# Fitting a minibinder to a Lactococcus ArsC/Spx/MgsR family protein

The surface this binder covers is a patch of helices and loops, part oily and part acidic, on an ArsC/Spx/MgsR family protein from Lactococcus. All structures and binding effects here are computed and would need confirming by experiment.

Target: MITLISAKNNASVQKMKNWFIFYGLEFQEVNISSTPQDLKREQVIQMVGLCEEGFSDILSTRKRLPEHLEYWMAAFEDMSFNQAVSLIVDNPCVLCTPIAFDERRIQVGFNIDDMRKFIPDVHRKIVMKDKVTALRKLKIS

Starting binder: MKEAIKKLKKGNVEIRISKKGNLISLYFEDGTIIRIWYKDKDDLAVFINSEKIKDEKFIEKLVEILKKFFTEEEVKEIIELIKQ

Here is the predicted structure of the unmutated complex.
Amino acid sequence: MITLISAKNNASVQKMKNWFIFYGLEFQEVNISSTPQDLKREQVIQMVGLCEEGFSDILSTRKRLPEHLEYWMAAFEDMSFNQAVSLIVDNPCVLCTPIAFDERRIQVGFNIDDMRKFIPDVHRKIVMKDKVTALRKLKIS
Amino acid sequence: MKEAIKKLKKGNVEIRISKKGNLISLYFEDGTIIRIWYKDKDDLAVFINSEKIKDEKFIEKLVEILKKFFTEEEVKEIIELIKQ
């Protein structure tokens, strides 16, 4: 099951949702702008473990944060792993959005070429068929 | 800052290594990935995408790689966690 970390008023979130819908891929949404929001500790840990640079891959560098969060983010390098996870769970607004992940792969931000990682191998083989073959199949149906 | 330490080509093994802060990532040719967060003995996490950790020959090779970054005691702590 793909999990999509989303936020309201985010064009890239809508692009990523539209991409999953277009490819018929099911996803579970976690909207960090909603109250209450349902970001779980295990989801943060999963995302960090999927990322080459860990926490820095999922933390936003562009968002303006309340002053108290800016203080904690400046001290982030000195936090323990569990403190860092807890900060994110308690303050999901620090995350990049969108983020899509499952047990094997993660995508931070919408990039149409990078999204191909979520296409099952069978679907990728079908997409590479030439158009003549595809037209013959449509005529039979 | 991402820092790729080097490709290791020793014997029949080529490994890409990446380090960022407290996190070290090891990328093996067969697609095995091991990420180790180590700050101190009480702040250690390991992420693994493979069952190769049950292979004692693989563990012996991993120990030799980890000795390049950690003390002998730190390597023991990491291996104990991996084997849980």

Each round changes the binder and compares the result with the baseline, the best design so far.

## Round 1

Problem: Does K39A reduce the binder's hold on the target?

Solution: Yes, the predicted hold is greatly reduced. K39, on strand 4, hydrogen-bonds to the backbone of target D78 and M79. Alanine's side chain cannot, which may be why the variant finds no reliable pose.

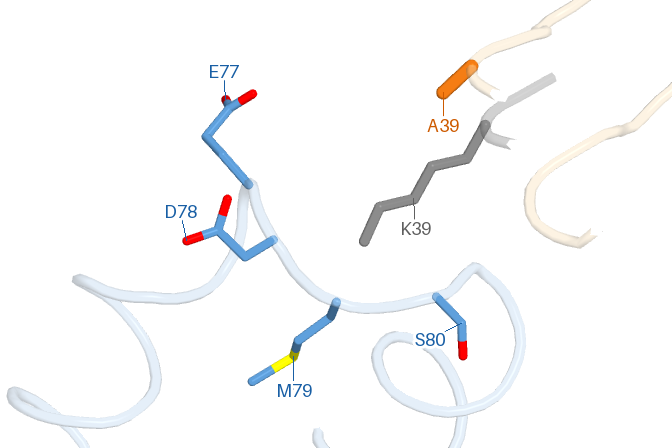
K39A near target D78 and M79, with old side chains gray, new ones orange and target residues blue. The close-ups each come from a single predicted structure, whose polar contacts are dashed; the text goes by what most predictions agree on, which may be fewer bonds.

## Round 2

Problem: How does L23Y+R35M alter the interaction?

Solution: The predicted interaction is sharply diminished, and the pose is uncertain. L23, on strand 3, rests against target E53, while R35, on strand 4, hydrogen-bonds to the backbone of target G49 and C51. Methionine cannot replace those bonds, though either change could be responsible.

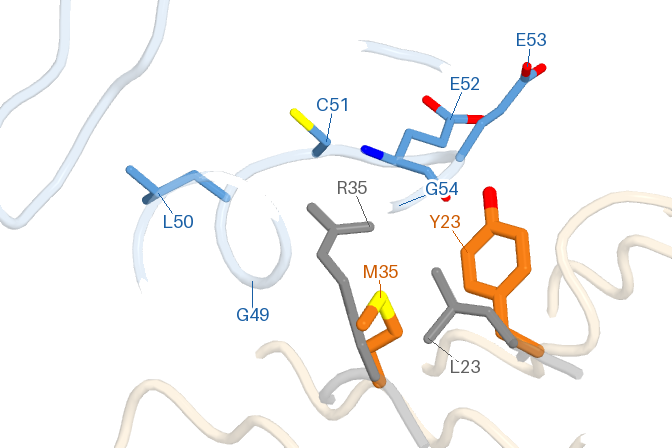
L23Y+R35M near target G49, C51 and E53.

## Round 3

Problem: Does K20S+W37Y disrupt association with the target?

Solution: Yes, predicted association suffers, and no clear pose emerges. Loop residue K20 touches target E53, and W37, on strand 4, lies against target F55 and F81. Both replacements are smaller and may cover less surface.

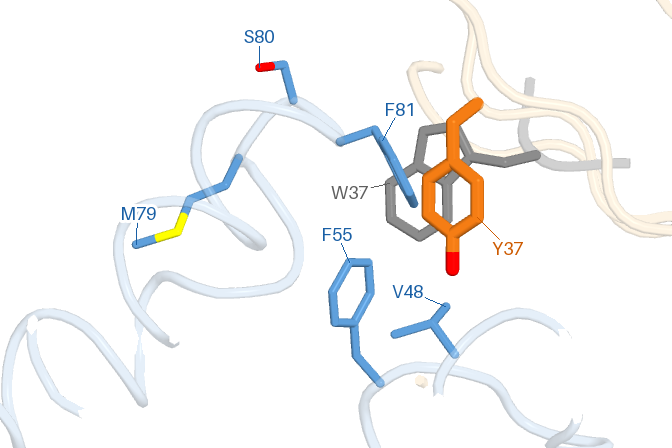
W37Y near target F55 and F81.

## Round 4

Problem: Does K2E+R16V loosen the hold?

Solution: Yes, the modelled hold is weaker and its geometry uncertain. R16, on strand 2, forms a salt bridge with target E52 that valine cannot make. Loop residue K2 has no lasting contact, but both changes remove positive charge, perhaps unhelpfully near an acidic patch.

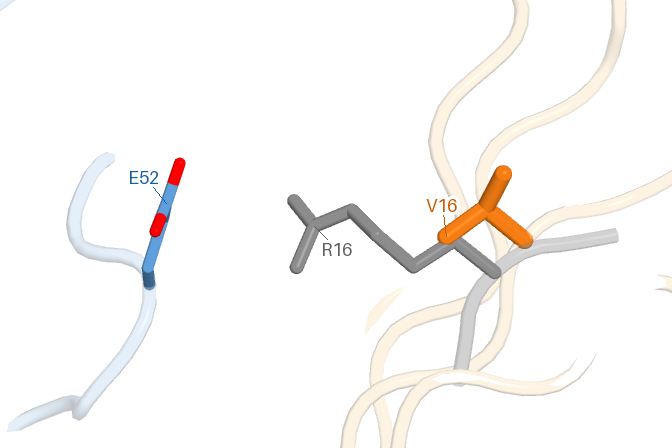
R16V near target E52.

## Round 5

Problem: What does S25K+W37E do to the interaction?

Solution: It greatly diminishes the predicted interaction, leaving no dependable pose. S25, on strand 3, hydrogen-bonds to the backbone of target E52, where lysine may be too long. Glutamate at 37 also puts a charge where tryptophan meets two target phenylalanines.

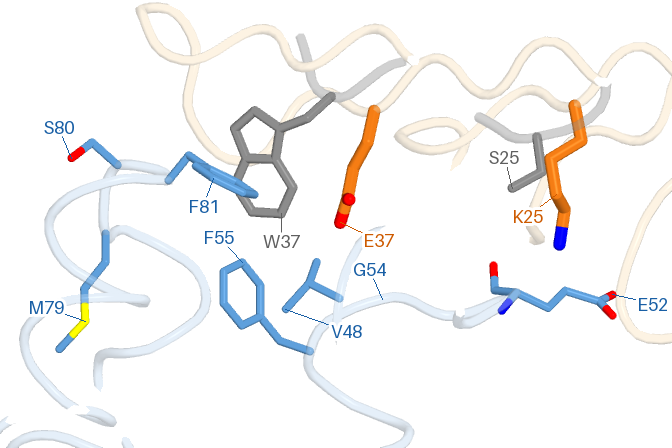
S25K+W37E near target E52, F55 and F81.

## Round 6

Problem: Does K39R+D43W disrupt association?

Solution: Yes, severely in the prediction, which settles on no pose. D43, on strand 5, touches target S80 and hydrogen-bonds to the backbone of target F81. Tryptophan lacks its carboxylate, and arginine may fit K39's backbone partners poorly, but these effects cannot be separated.

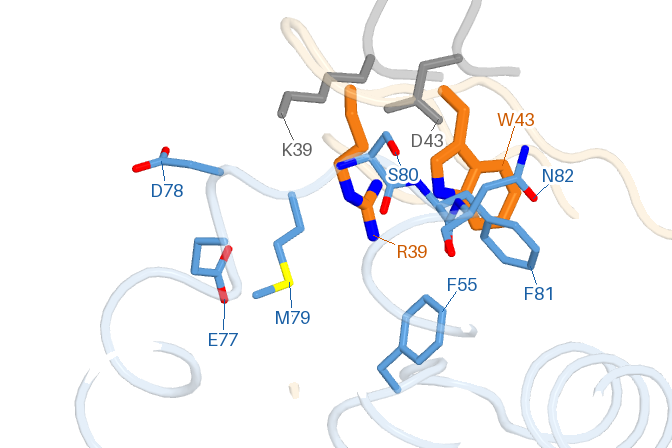
K39R+D43W near target D78, M79, S80 and F81.

## Round 7

Problem: Does K2G reduce the hold?

Solution: Yes, the predicted hold drops steeply and the pose becomes unreliable. K2 has no persistent target partner, so the contacts do not explain this.

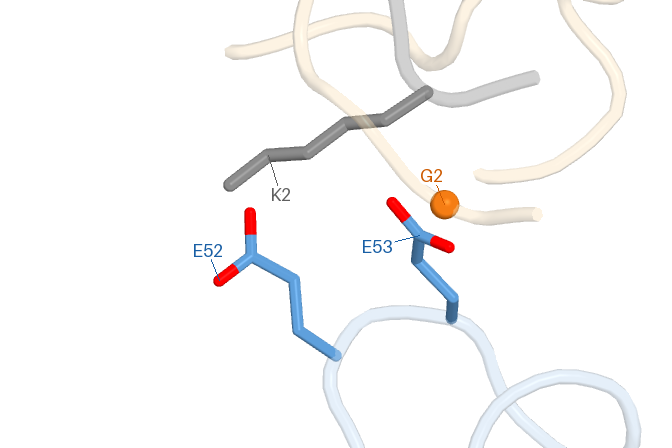
K2G with target E52 and E53.

## Round 8

Problem: How does K10E+L23F affect the interaction?

Solution: The predicted interaction is enhanced, and this becomes the baseline. Position 10, on strand 1, stays off the interface. Where L23 meets only target E53, F23 spans target E52, E53 and G54, suggesting that a flat ring suits this loop, although neither change is tested alone.

The pose shifts too. Binder I5 reaches target E53, R16 packs against target E52, K20 moves from target E53 to E77, and K39 loses its bond to target D78.

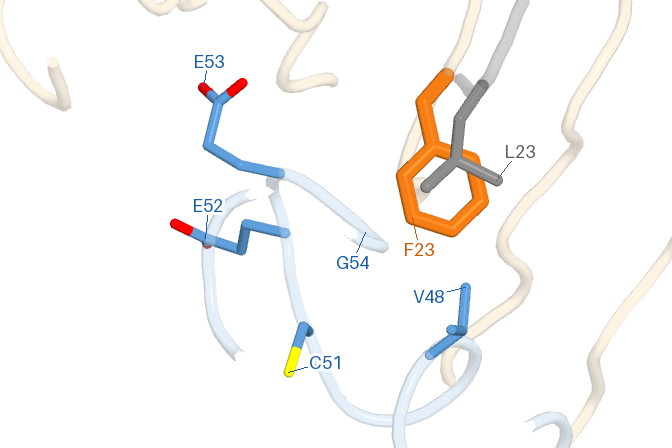
L23F near target E52, E53 and G54.

## Round 9

Problem: Does I5Y+F23T disrupt association?

Solution: Yes, predicted association is much poorer, with no trustworthy pose. Threonine is probably too small to cover the target's E52–G54 loop as F23 does. Tyrosine may also crowd the spot where loop residue I5 meets target E53.

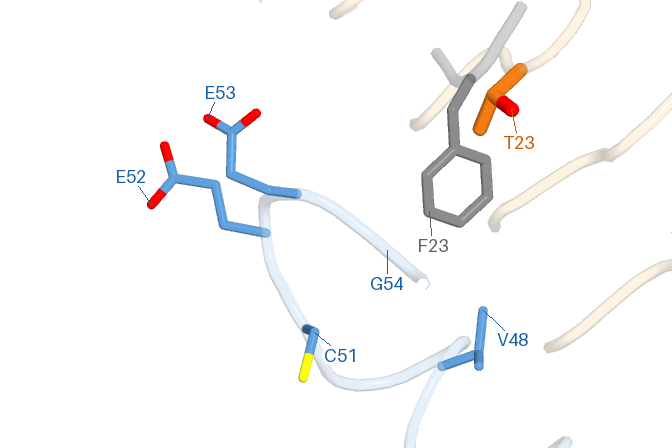
F23T near target E52, E53 and G54.

## Round 10

Problem: Does A45Y+V46Y weaken the hold?

Solution: Yes, the computed hold is reduced and the placement is unclear. On strand 5, A45 sits against target F81, while V46 makes no regular contact. A tyrosine may not fit the space that alanine occupies.

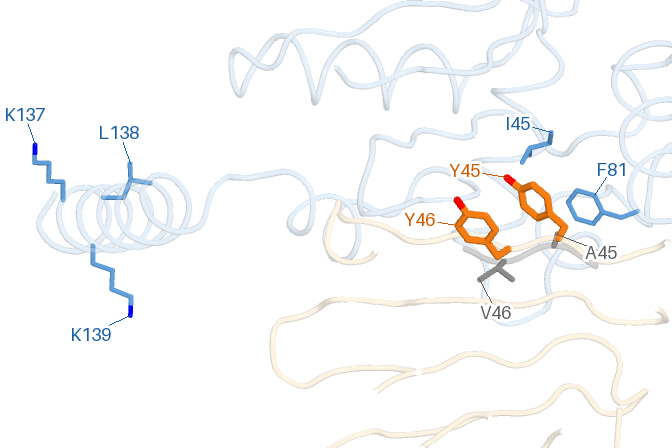
A45Y+V46Y near target I45, F81 and L138.

## Round 11

Problem: How does R35E+D43E alter the interaction?

Solution: The predicted interaction is greatly diminished, and no pose is convincing. R35 now bonds to the backbone of target G49 and lies along target C51 and E52. Glutamate cannot donate that bond and may repel E52, while lengthening D43 could upset its bond to target F81.

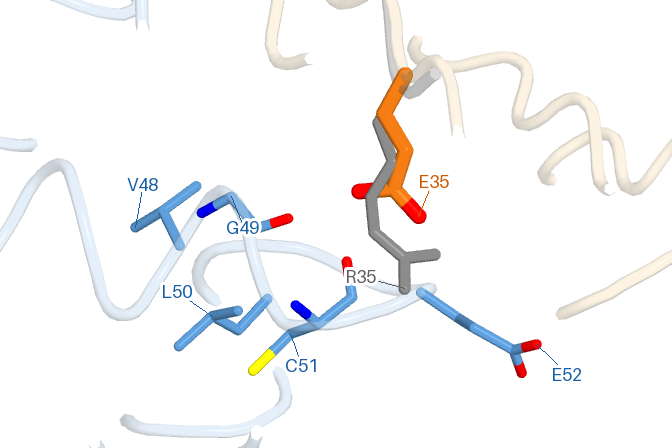
R35E near target G49, C51 and E52.

## Round 12

Problem: Does W37Y alone disrupt association?

Solution: No, predicted association is about the same, so the baseline stays. Tyrosine keeps target F81 but loses F55. Binder F23 trades target E52 and E53 for V48, and R16 stops packing against target E52. A smaller ring seems tolerable, which casts suspicion on K20S in round 3, though that baseline differed.

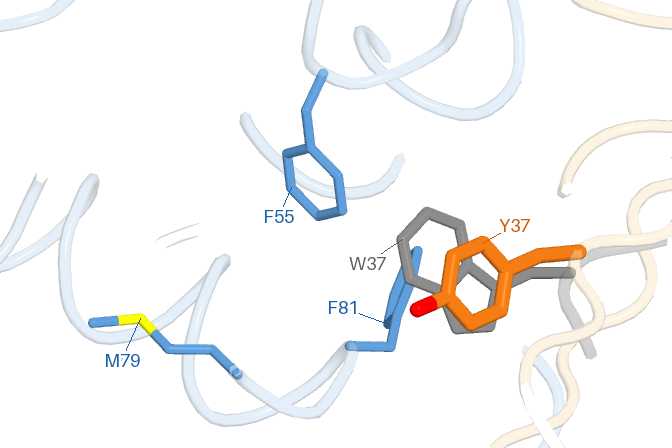
W37Y near target F55, M79 and F81.

## Round 13

Problem: Does V46Y alone reduce the hold?

Solution: No, the predicted hold is essentially unaffected, and the change is not kept. Valine has no steady partner, and tyrosine only grazes target I45, in a different pose. This points to A45Y as the likelier problem in round 10.

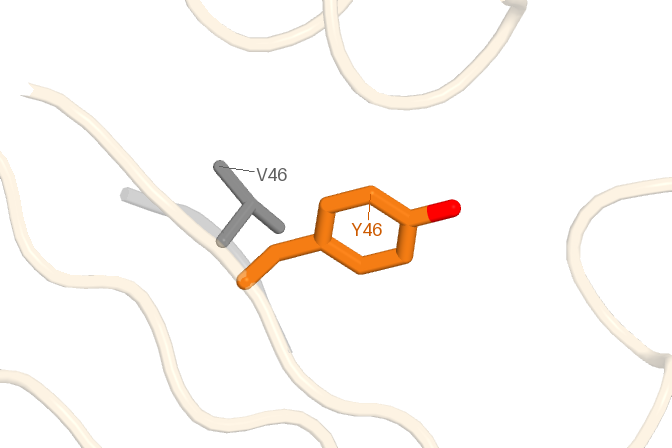
V46Y, with no target residue close enough to draw.

## Round 14

Problem: What does I15V do to the interaction?

Solution: It enhances the predicted interaction and joins the baseline. Neither side chain at this strand 2 position keeps contact with the target. The pose shifts, but no direct contact explains the gain.

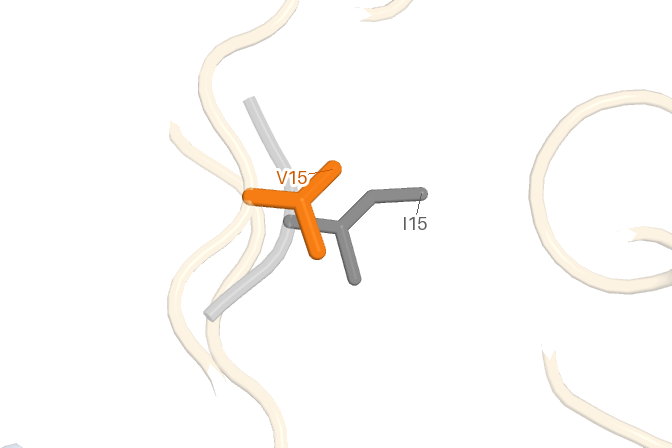
I15V, with no target residue close enough to draw.

## Round 15

Problem: Does K39E disrupt association?

Solution: Yes, predicted association falls sharply, without a reliable pose. K39 now bonds to the backbone of target E77 and M79. Glutamate, like alanine, cannot donate these bonds, and it brings negative charge toward an acidic stretch.

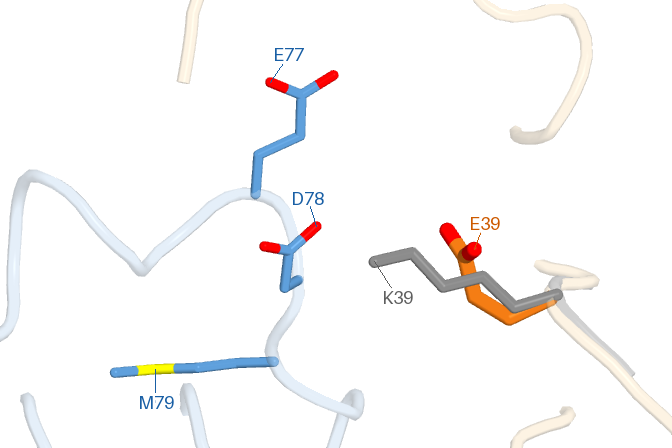
K39E near target E77, D78 and M79.

## Round 16

Problem: Does L44Q+A45S loosen the hold?

Solution: Yes, the modelled hold is far weaker. On strand 5, L44 pairs backbone to backbone with target K139, and A45 touches target F81 and L138. In the variant's different pose, Q44 only brushes target N82, while S45 keeps F81 and hydrogen-bonds to N82. That bond apparently cannot make up for losing L138 and K139.

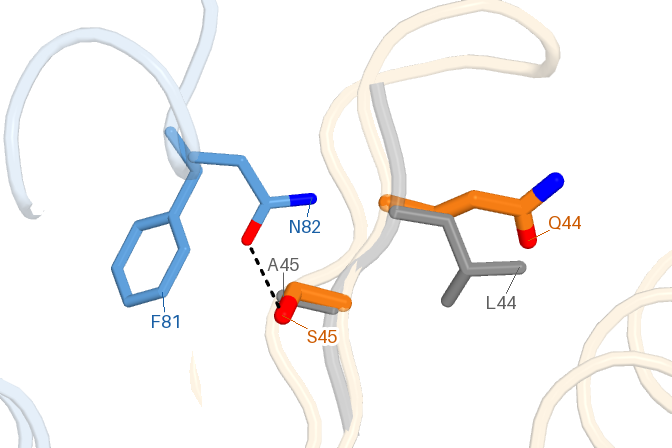
L44Q+A45S near target F81 and N82.

## Round 17

Problem: How does K19R alter the interaction?

Solution: The predicted interaction is largely unaltered, and the baseline stands. Loop residue K19 bonds to target E53 through its own backbone, whereas arginine forms a salt bridge with it in a shifted pose. Trading one polar contact for another seems to gain little.

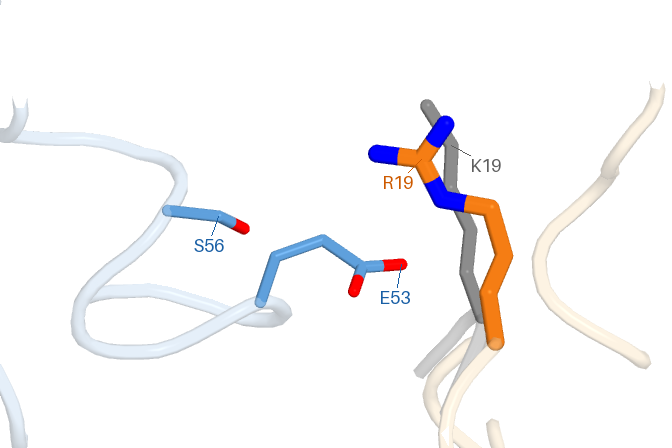
K19R near target E53 and S56.

## Round 18

Problem: Does R16Y+T32I disrupt association?

Solution: No, predicted association is promoted, and both changes enter the baseline. Y16 gives up arginine's salt bridge to target E52, but lies against both E52 and E53 and hydrogen-bonds to E53. Binder Q84 also gains contact with target K137. Position 32, on strand 4, stays off the interface, so tyrosine's wider coverage is a plausible but unproven cause.

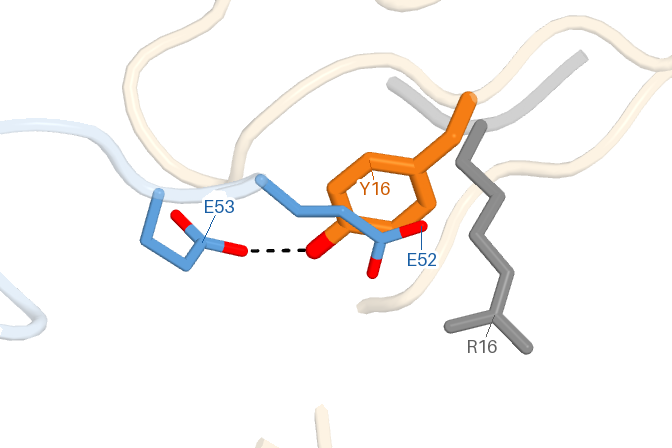
R16Y near target E52 and E53.

## Round 19

Problem: Does A45V+F47W reduce the hold?

Solution: Yes, the predicted hold is greatly reduced, with no settled pose. A45 touches target L138, and F47, also on strand 5, nestles against target I45, G49 and F81. Enlarging both may overfill a snug hydrophobic site.

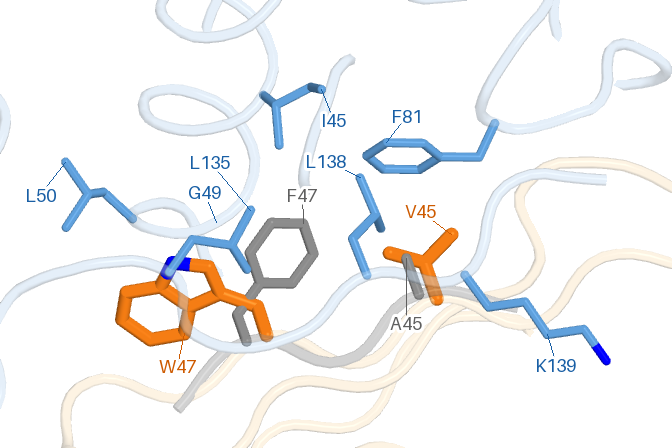
A45V+F47W near target I45, G49, F81 and L138.

## What this target wants

The best design comes from round 18 and carries K10E+I15V+R16Y+L23F+T32I. It is predicted to bind far better than the start, with a confidently modelled interface.

Final binder: MKEAIKKLKEGNVEVYISKKGNFISLYFEDGIIIRIWYKDKDDLAVFINSEKIKDEKFIEKLVEILKKFFTEEEVKEIIELIKQ

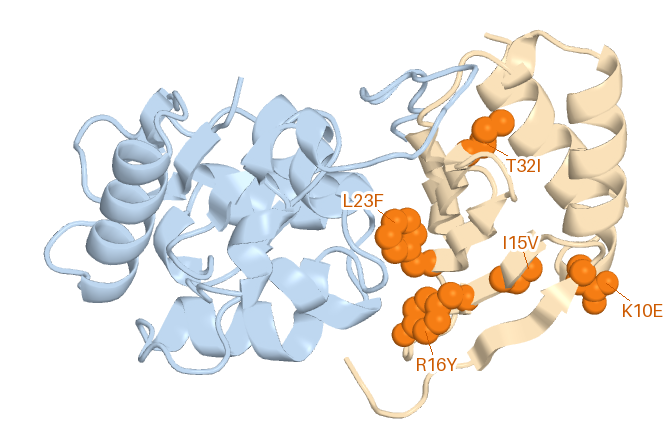
The final complex, with the target pale blue, the binder pale orange and side chains that differ from the start as orange spheres.

The predictions favor aromatic cover for the target's E52–G54 loop, supplied by binder Y16 and F23, with Y16 and Y27 adding hydrogen bonds to the glutamates. Around target F81, they favor a ring at binder position 37, phenylalanine at 47 and a small alanine at 45, beside target L138.

They also favor keeping binder R35, K39 and D43, which hydrogen-bond to the target's backbone at G49, at E77 and M79, and at F81, respectively. The evidence is clearest for K39, which is changed on its own.

Designs fare worse in the predictions with alanine or glutamate at 39, and in paired changes that remove R35, put acid at 37, or add bulk or polarity at 45. Positions without steady contacts deserve care too, since changes at binder 2 and 15 move predicted binding in opposite directions.